The target was the ribonuclease E inhibitor RraB from Ruegeria.

Target sequence: MKSETYTEPSEALIAENAIIFQRFEENGVDLRQKLSFEFTIEFPSKQDAEAFVDQARALMRSIEADHRLGKSDATLFCDEDEESVDVTYSVSAKAEVRLISMIEQTLGNLAADHGGSECFWEFPDPANAELSVNSVEELKR

Starting minibinder: MIVHQRVLYVDENGELRQRYKQIEVPDDDDPYVTVYAFSKDNNPLPDVSADIPRDVLKRPGAFVQQNPDGSLIPMYRKRRPR

The predicted pose of the binder on its target:
């Protein structure tokens, strides 16, 4: 397998994500720390999703090394209609617009080769995630 | 207001599944909203909940993720695919 380089994001994608990050900051979300970004693509089958992950892992390891990111991990979610499958790639990273856009573009381009949807992303609220975790830890003690 | 909740669960075959819910809650002055967990059979679990700040749930793209362990975490989404 040829080593793949990751994709330069389009300026349109960068501009879109910059507006979205600005809106989060304006609404009180603290973007100055590492966040657990979750990049999600929907695939028409589990086989397509697994083929995507097999190829994405090496790209994500390269991105992690080059950009000093936290650990990434892929998780599959089956739709209630068992044919479609979501893949979520979790990545710990600072909310740097160009970096997040590059990951989104790279995963989206690879996903298209496997019949995947557009890539989107989400992340847990860094402030309120601690509150929820504390409640769960109390229950599990 | 409408609270968007993504419920993650493990089915009887060991596969990770997801369900999306929209839950209407009162628009009042309480600074917190109690969000309840749901079973895989879509029944509310009154003993499993989190109090989440109302202003967090009103942020653009906000939703609540219920993990398979029952934890309830506020999340922010670029856009909803569904």
């Amino acid at each position: 397998m040829k080593s793949e380089t990751y994709t330069e994001p389009s300026e349109a994608l960068i501009a879109e994500n910059a507006i979205i990050f600005q809106r989060f900051e304006e609404n009180g979300v603290d973007l100055r720390q590492k966040l657990s970004f979750e990049f999600t693509i929907e695939f028409p089958s589990k086989q397509d999703a697994e083929a995507f992950v097999d190829q994405a892992r090496a790209l994500m390891r390269s991105i992690e090394a080059d950009h000093r990111l936290g650990k990434s991990d892929a998780t599959l979610f089956c739709d209630e209609d068992e044919e479609s499958v979501d893949v979520t790639y979790s990545v710990s990273a600072k909310a740097e617009v160009r970096l997040i856009s590059m990951i989104e573009q790279t995963l989206g381009n690879l996903a298209a080769d496997h019949g995947g949807s557009e890539c989107f992303w989400e992340f847990p609220d860094p402030a309120n995630a601690e509150l929820s975790v504390n409640s769960v830890e109390e229950l599990k003690r | 207001m409408i609270v968007h909740q993504r419920v993650l669960y493990v089915d009887e075959n060991g596969e990770l599944r997801q369900r999306y819910k929209q839950i209407e809650v009162p628009d009042d002055d309480d600074p917190y909203v109690t969000v309840y967990a749901f079973s895989k059979d879509n029944n509310p679990l009154p003993d499993v909940s989190a109090d989440i700040p109302r202003d967090v749930l009103k942020r653009p793209g906000a939703f609540v993720q219920q993990n398979p362990d029952g934890s309830l975490i506020p999340m922010y989404r670029k856009r909803r695919p569904r």

Every structure and outcome here was predicted by computation, and none has been tested in the laboratory.

## Variant 1: L72Y

With L72Y in the binder, predicted binding came out about equal to that of the baseline, our best design so far and at this point the starting sequence. The leucine had no lasting contact with the target, and the tyrosine only grazed target L131. Contacts appeared elsewhere without a clear benefit, and the substitution was not kept.

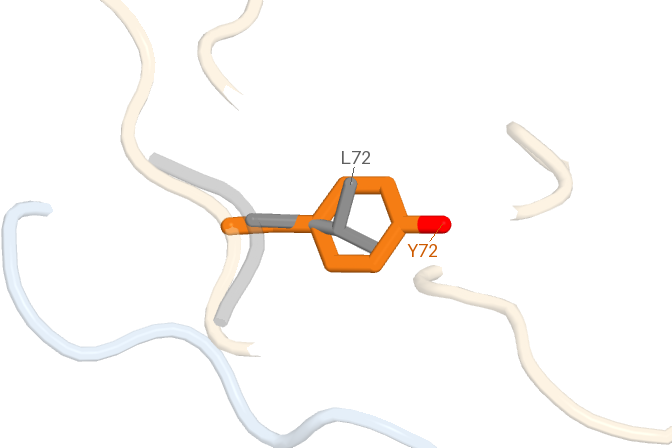
L72Y, with the old side chain gray and the new one orange; target residues are blue in close-ups, though none lies near enough here. Dashes in these pictures mark polar contacts in a single prediction; the description keeps to bonds found in a majority of the models.

## Variant 2: P68V

Checked in silico, P68V looked like a wash. Neither residue engaged the target from this loop. The binder's tail lost salt bridges from R82 to target E42 and D79, which suggested that those links mattered little. The baseline stayed.

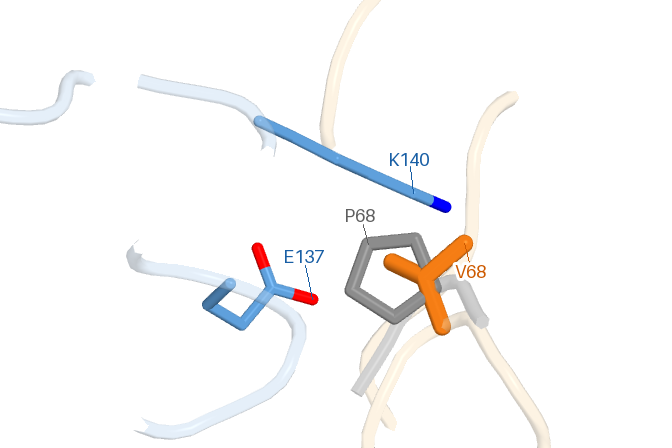
P68V, with target E137 and K140.

## Variant 3: R59N/Y76M

The predicted effect of R59N/Y76M on binding was strongly unfavorable, and the pair was dropped. Binder R59 had lain against target G28 and V29 and formed a salt bridge with D125, whereas the shorter asparagine reached only target N27. Methionine preserved the packing of binder Y76 against target F24, V29 and F123, but lacked its hydrogen bond to D125. Taking both partners from that aspartate plausibly did the damage, though we could not apportion it.

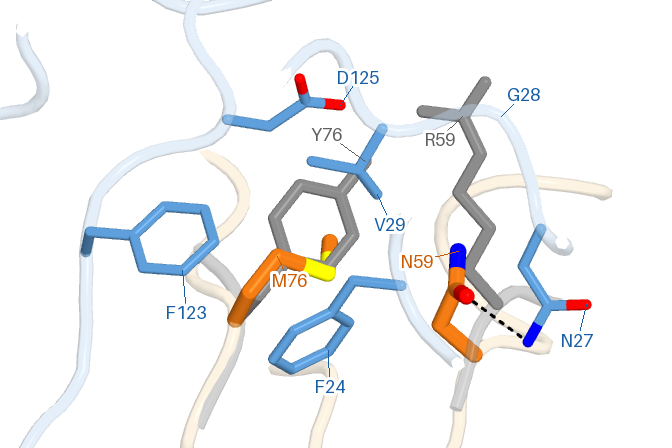
R59N/Y76M, with target F24, N27, G28, V29, F123 and D125.

## Variant 4: V10R

The modelled interface with V10R was likely better than the baseline's, and this variant became the new baseline. Neither valine nor arginine held a contact with the target from this spot on the first strand. Binder K40 gained a backbone hydrogen bond to target R141, but the contacts offered no direct explanation for the improvement.

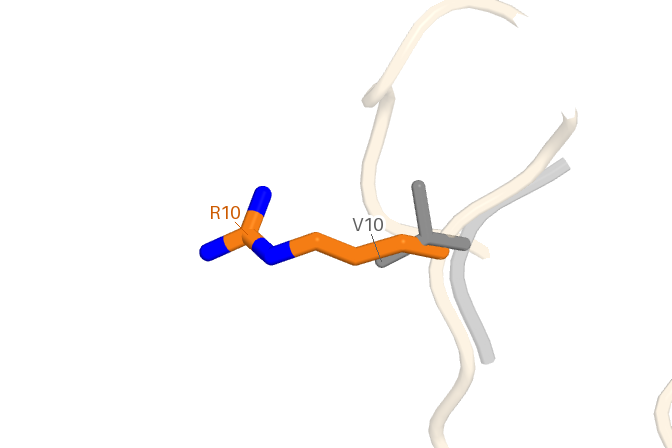
V10R, with no target residue close enough to draw.

## Variant 5: E15F/P81A

With E15F/P81A, computed binding was about level with the baseline, which remained in place. On the binder's second strand, phenylalanine gave up a salt bridge to target K46 and merely brushed it. In the tail, alanine lost proline's packing against target F120. Both contacts seemed dispensable, although new packing between binder R10 and target E138 may have compensated.

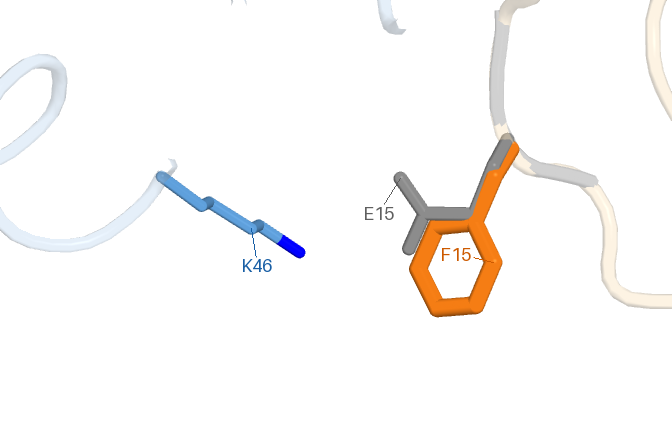
E15F, with target K46.

## Variant 6: D47N/I52Q

In silico, D47N/I52Q looked like a major downgrade, and it was discarded. Neutralizing binder D47 removed a loop salt bridge to target R141, while glutamine on the fourth strand lost a glancing contact with target L131. The whole binder shifted, and its second strand lost links to target K46, C78 and E80. The penalty probably reflected that rearrangement, which either substitution might have triggered.

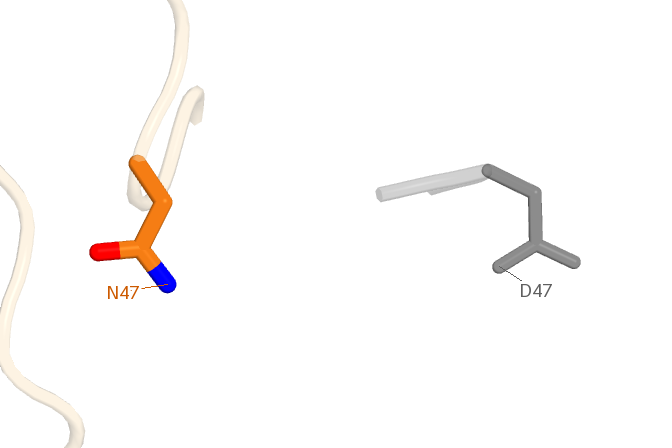
D47N, with the old binder laid onto the new pose and no target residue near enough to draw.

## Variant 7: I73T/P74I

The computed effect of I73T/P74I on binding was essentially null. On the binder's sixth strand, threonine settled against target P124 and A129 and hydrogen-bonded to the latter's backbone. Isoleucine retained the backbone bond to target D125. Packing grew elsewhere, but binder K40 lost its bond to target R141, so gains and losses may have cancelled. The baseline was unchanged.

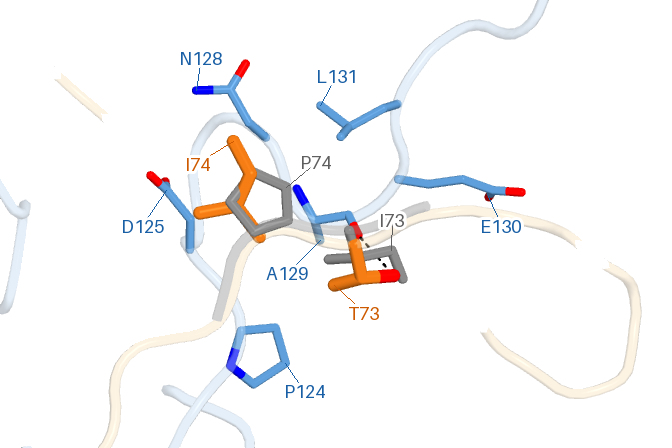
I73T/P74I, with target P124, D125 and N128 through L131.

## Variant 8: D69L/P74H

The predicted interface for D69L/P74H was likely worse than the baseline's, so the pair was left behind. Binder loop position 69 only skimmed the target either way. Histidine added a hydrogen bond to target D125 but gave up proline's packing on N128 and L131. Binder R59 also came away from target G28 and V29, and binder K40 lost its backbone bond. One new polar contact apparently could not repay those losses.

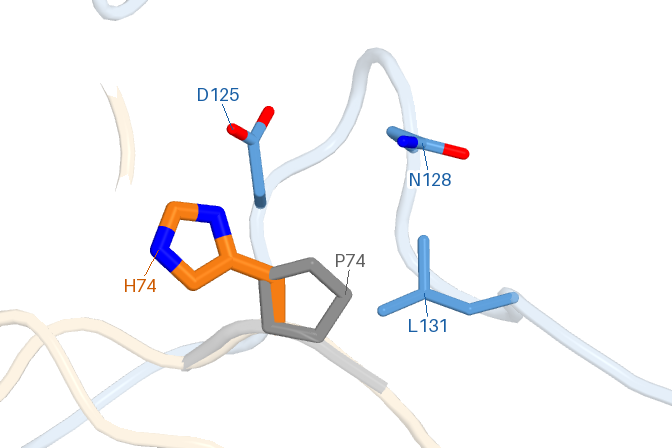
P74H, with target D125, N128 and L131.

## Variant 9: R17A/K40I

With R17A/K40I, expected binding was much the same as the baseline's, and neither substitution was retained. Alanine reduced the second strand's packing on target C78 to a light touch. The loop isoleucine still rested on target R141, while its backbone bond moved to target K140. Neither long, positive side chain seemed essential.

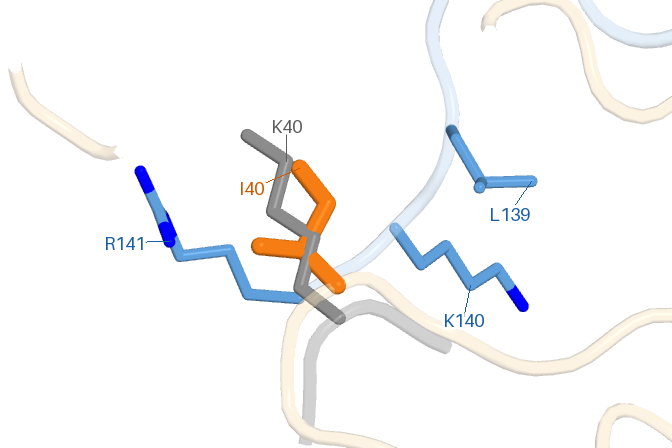
K40I, with target L139, K140 and R141.

## Variant 10: Q18N/I73L

When modelled, Q18N/I73L looked like a downgrade and was set aside. Asparagine kept the second strand's backbone bonds to target C78 and E80. Being one carbon shorter than glutamine, however, it no longer packed on target F77 or hydrogen-bonded to D86. The leucine lay against target P124, and binder K40 again lost its backbone bond. Lost reach at position 18 was a plausible cause, though it was not tested alone.

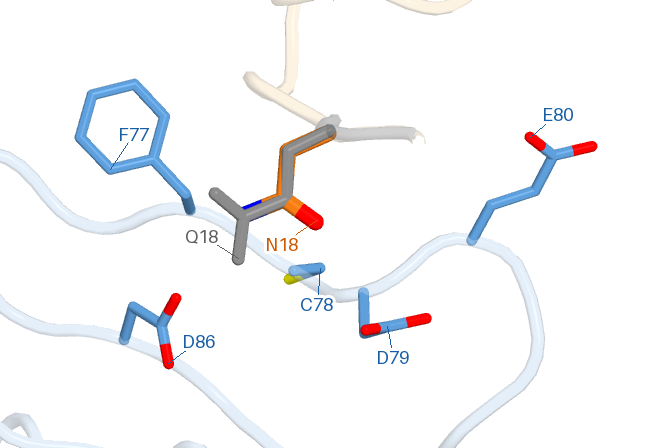
Q18N, with target F77 through E80 and D86.

## Variant 11: R17V/A50V

The predicted effect of R17V/A50V on binding was favorable, and both substitutions joined V10R in the baseline. Binder V17 packed against target E80, where arginine had leaned on C78. Binder V50 met target V133, where alanine had only grazed L131. Valine's branched side chain suits strands and supplies compact nonpolar surface, which could have helped at either site.

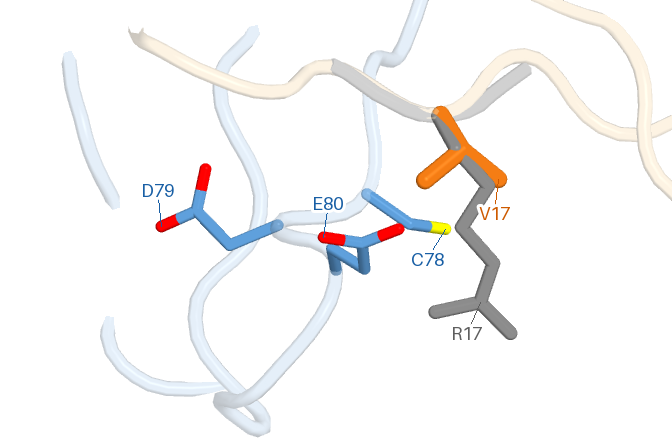
R17V, with target C78, D79 and E80.

## Variant 12: L16V/Q18L

The computed interface for L16V/Q18L was likely poorer than the baseline's, and the pair was rejected. Binder V16 preserved the contacts with target F77 and C78. Binder L18 kept its backbone bonds and packed on target F77, D79 and D86, but could not hydrogen-bond to those aspartates as glutamine had. Together with the asparagine variant, this suggested that position 18 needed both length and a polar tip.

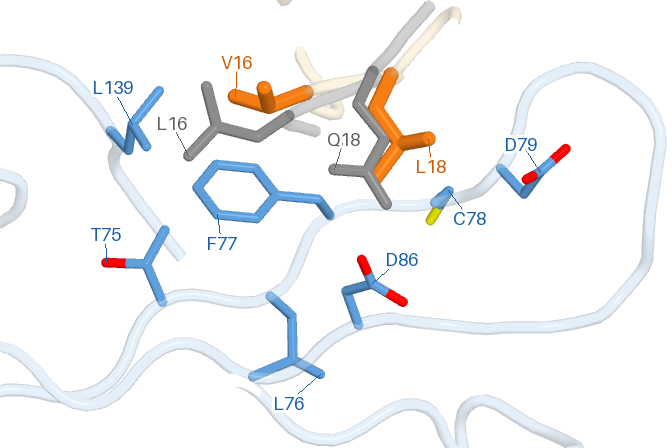
L16V/Q18L, with target T75 through D79, D86 and L139.

## Variant 13: L8R/P74I

With L8R/P74I, predicted binding came out stronger than the baseline's, and both were carried forward. Arginine on the first strand still packed against target F77, as its long hydrocarbon stem allows. Isoleucine held on to target D125 and added a backbone hydrogen bond to N128, perhaps using the amide hydrogen that proline lacks. Binder S49 and D51 also gained backbone bonds to target N134 and S132. Since P74I had brought no gain alongside I73T on an earlier baseline, we could not credit it alone.

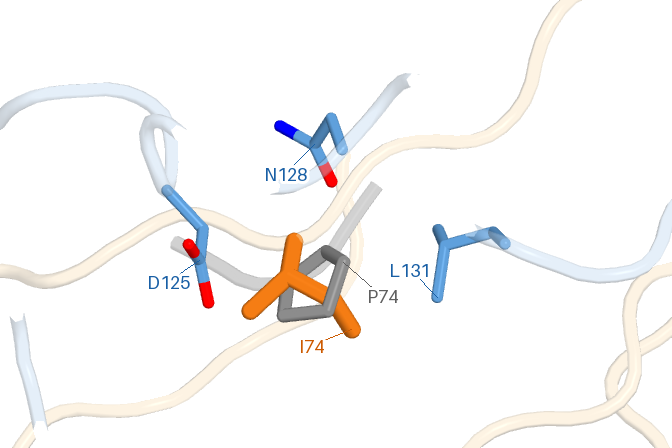
P74I, with target D125, N128 and L131.

## Variant 14: R6H/E15K

Checked computationally, R6H/E15K looked like an even trade, and the baseline stood. Histidine lost the first strand's salt bridge to target E122, and lysine exchanged the bridge to target K46 for packing on C78. New links from binder R8 to target E38 and from binder Y20 to target D86 may have made up the difference.

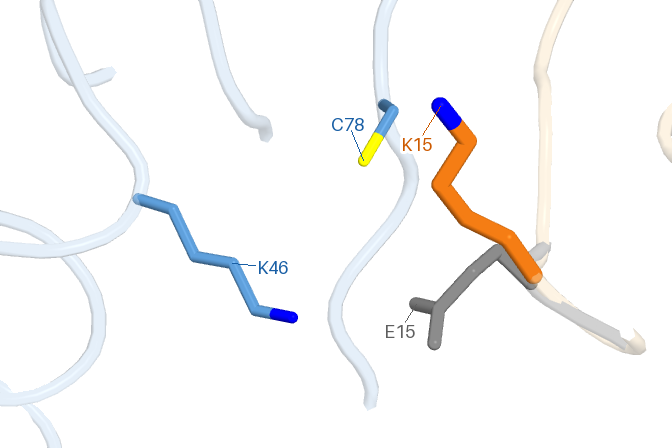
E15K, with target K46 and C78.

## Variant 15: D47E

The expected effect of D47E on binding was negligible, so it was not adopted. In this baseline, binder D47 packed against target V136 and shared a backbone bond with it. Glutamate kept the charge but only brushed target S135, suggesting that the loop's hold on V136 was optional.

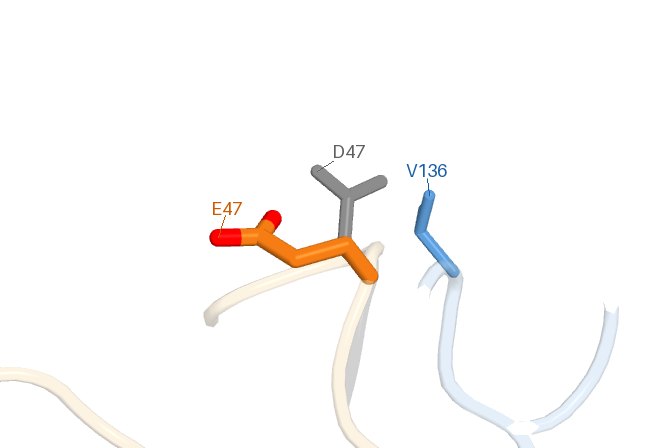
D47E, with target V136.

## Variant 16: I52M/M75F

The modelled interface for I52M/M75F was likely on a par with the baseline, which we kept. Binder M52 made no persistent contact. On the sixth strand, phenylalanine covered target E122, F123 and P124 as methionine had, and also reached E38. Any benefit may have been offset by the loss of backbone bonds from binder S49 and D51.

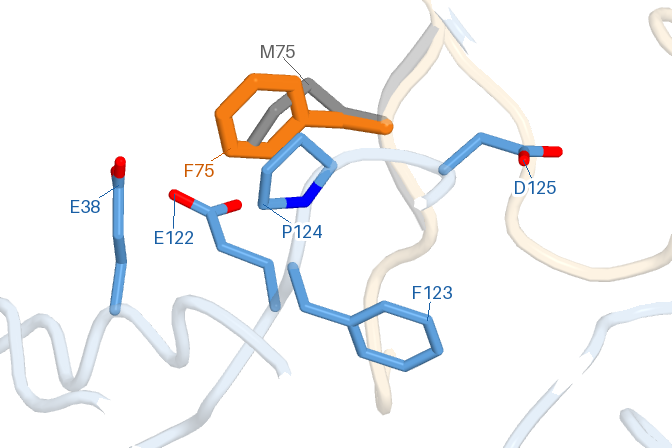
M75F, with target E38 and E122 through D125.

## Variant 17: E15Y/D47H

With E15Y/D47H, predicted binding roughly matched the baseline, and the pair went no further. Tyrosine lost the salt bridge to target K46, while histidine let go of target V136 and only grazed N134. Binder position 47 thus appeared able to do without its negative charge, making charge alone a doubtful explanation for the D47N/I52Q result.

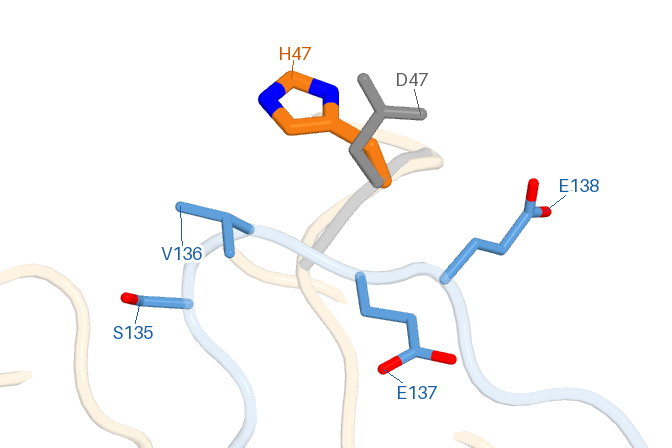
D47H, with target S135 through E138.

## Variant 18: M75I

In silico, M75I looked like a wash, and methionine stayed. Isoleucine lay against the same target residues, E122, F123 and P124, although binder I73 slipped off P124. As with phenylalanine, a different hydrophobic shape seemed to serve about equally well.

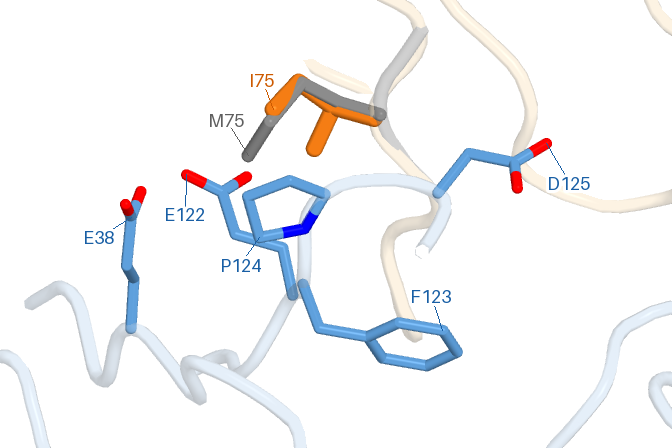
M75I, with target E38 and E122 through D125.

## Variant 19: L16Y/F63Y

The computed effect of L16Y/F63Y on binding was about neutral, and neither was kept. Binder Y16 maintained the contacts with target F77 and C78 and extended to T75. On the fifth strand, binder Y63 replaced packing against target E122 with a hydrogen bond. Such bonds compete with water, which may explain why the exchange brought little.

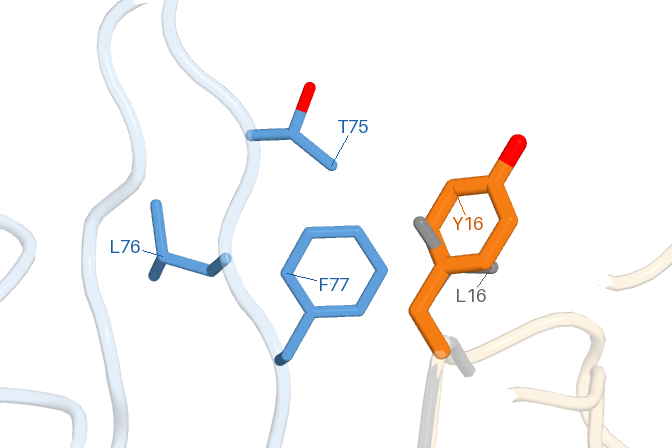
L16Y, with target T75, L76 and F77.

## The best design and what the predictions favored

The best design came from variant 13 and carried L8R/V10R/R17V/A50V/P74I. It was predicted to be far better than the start, with a confidently modelled interface.

Final sequence: MIVHQRVRYRDENGELVQRYKQIEVPDDDDPYVTVYAFSKDNNPLPDVSVDIPRDVLKRPGAFVQQNPDGSLIIMYRKRRPR

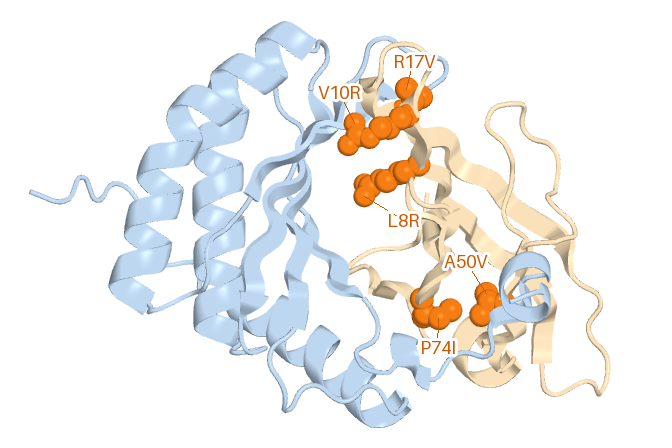
The final complex, with the target pale blue, the binder pale orange and side chains that differ from the start as orange spheres.

The predictions favored a binder that paired its backbone with the target's strands: binder positions 16 and 18 with target C78 and E80, positions 74 to 78 with target W121 to D125, and, less critically, positions 49 and 51 with target N134 and S132.

Among side chains, the strongest case was for keeping binder R59 and Y76 together, a long cation and a hydroxyl-bearing aromatic that packed around target V29 and both engaged D125. Binder position 18 favored glutamine, able to reach target D86 with a polar tip. Binder K78 bridged target E16 and E104, though its importance was never tested by substitution.

Gains came with valines at binder positions 17 and 50 together, with R8 and I74 together, and, for unclear reasons, with R10. Positions 16 and 75 accepted other large, mostly nonpolar residues, and position 15 tolerated even a reversed charge. The predictions argued against stripping target D125 of its side-chain partners, shortening binder Q18 or making it nonpolar, and introducing D47N/I52Q or D69L/P74H. Each of those warnings came from paired substitutions, so the share belonging to any one residue remained an inference.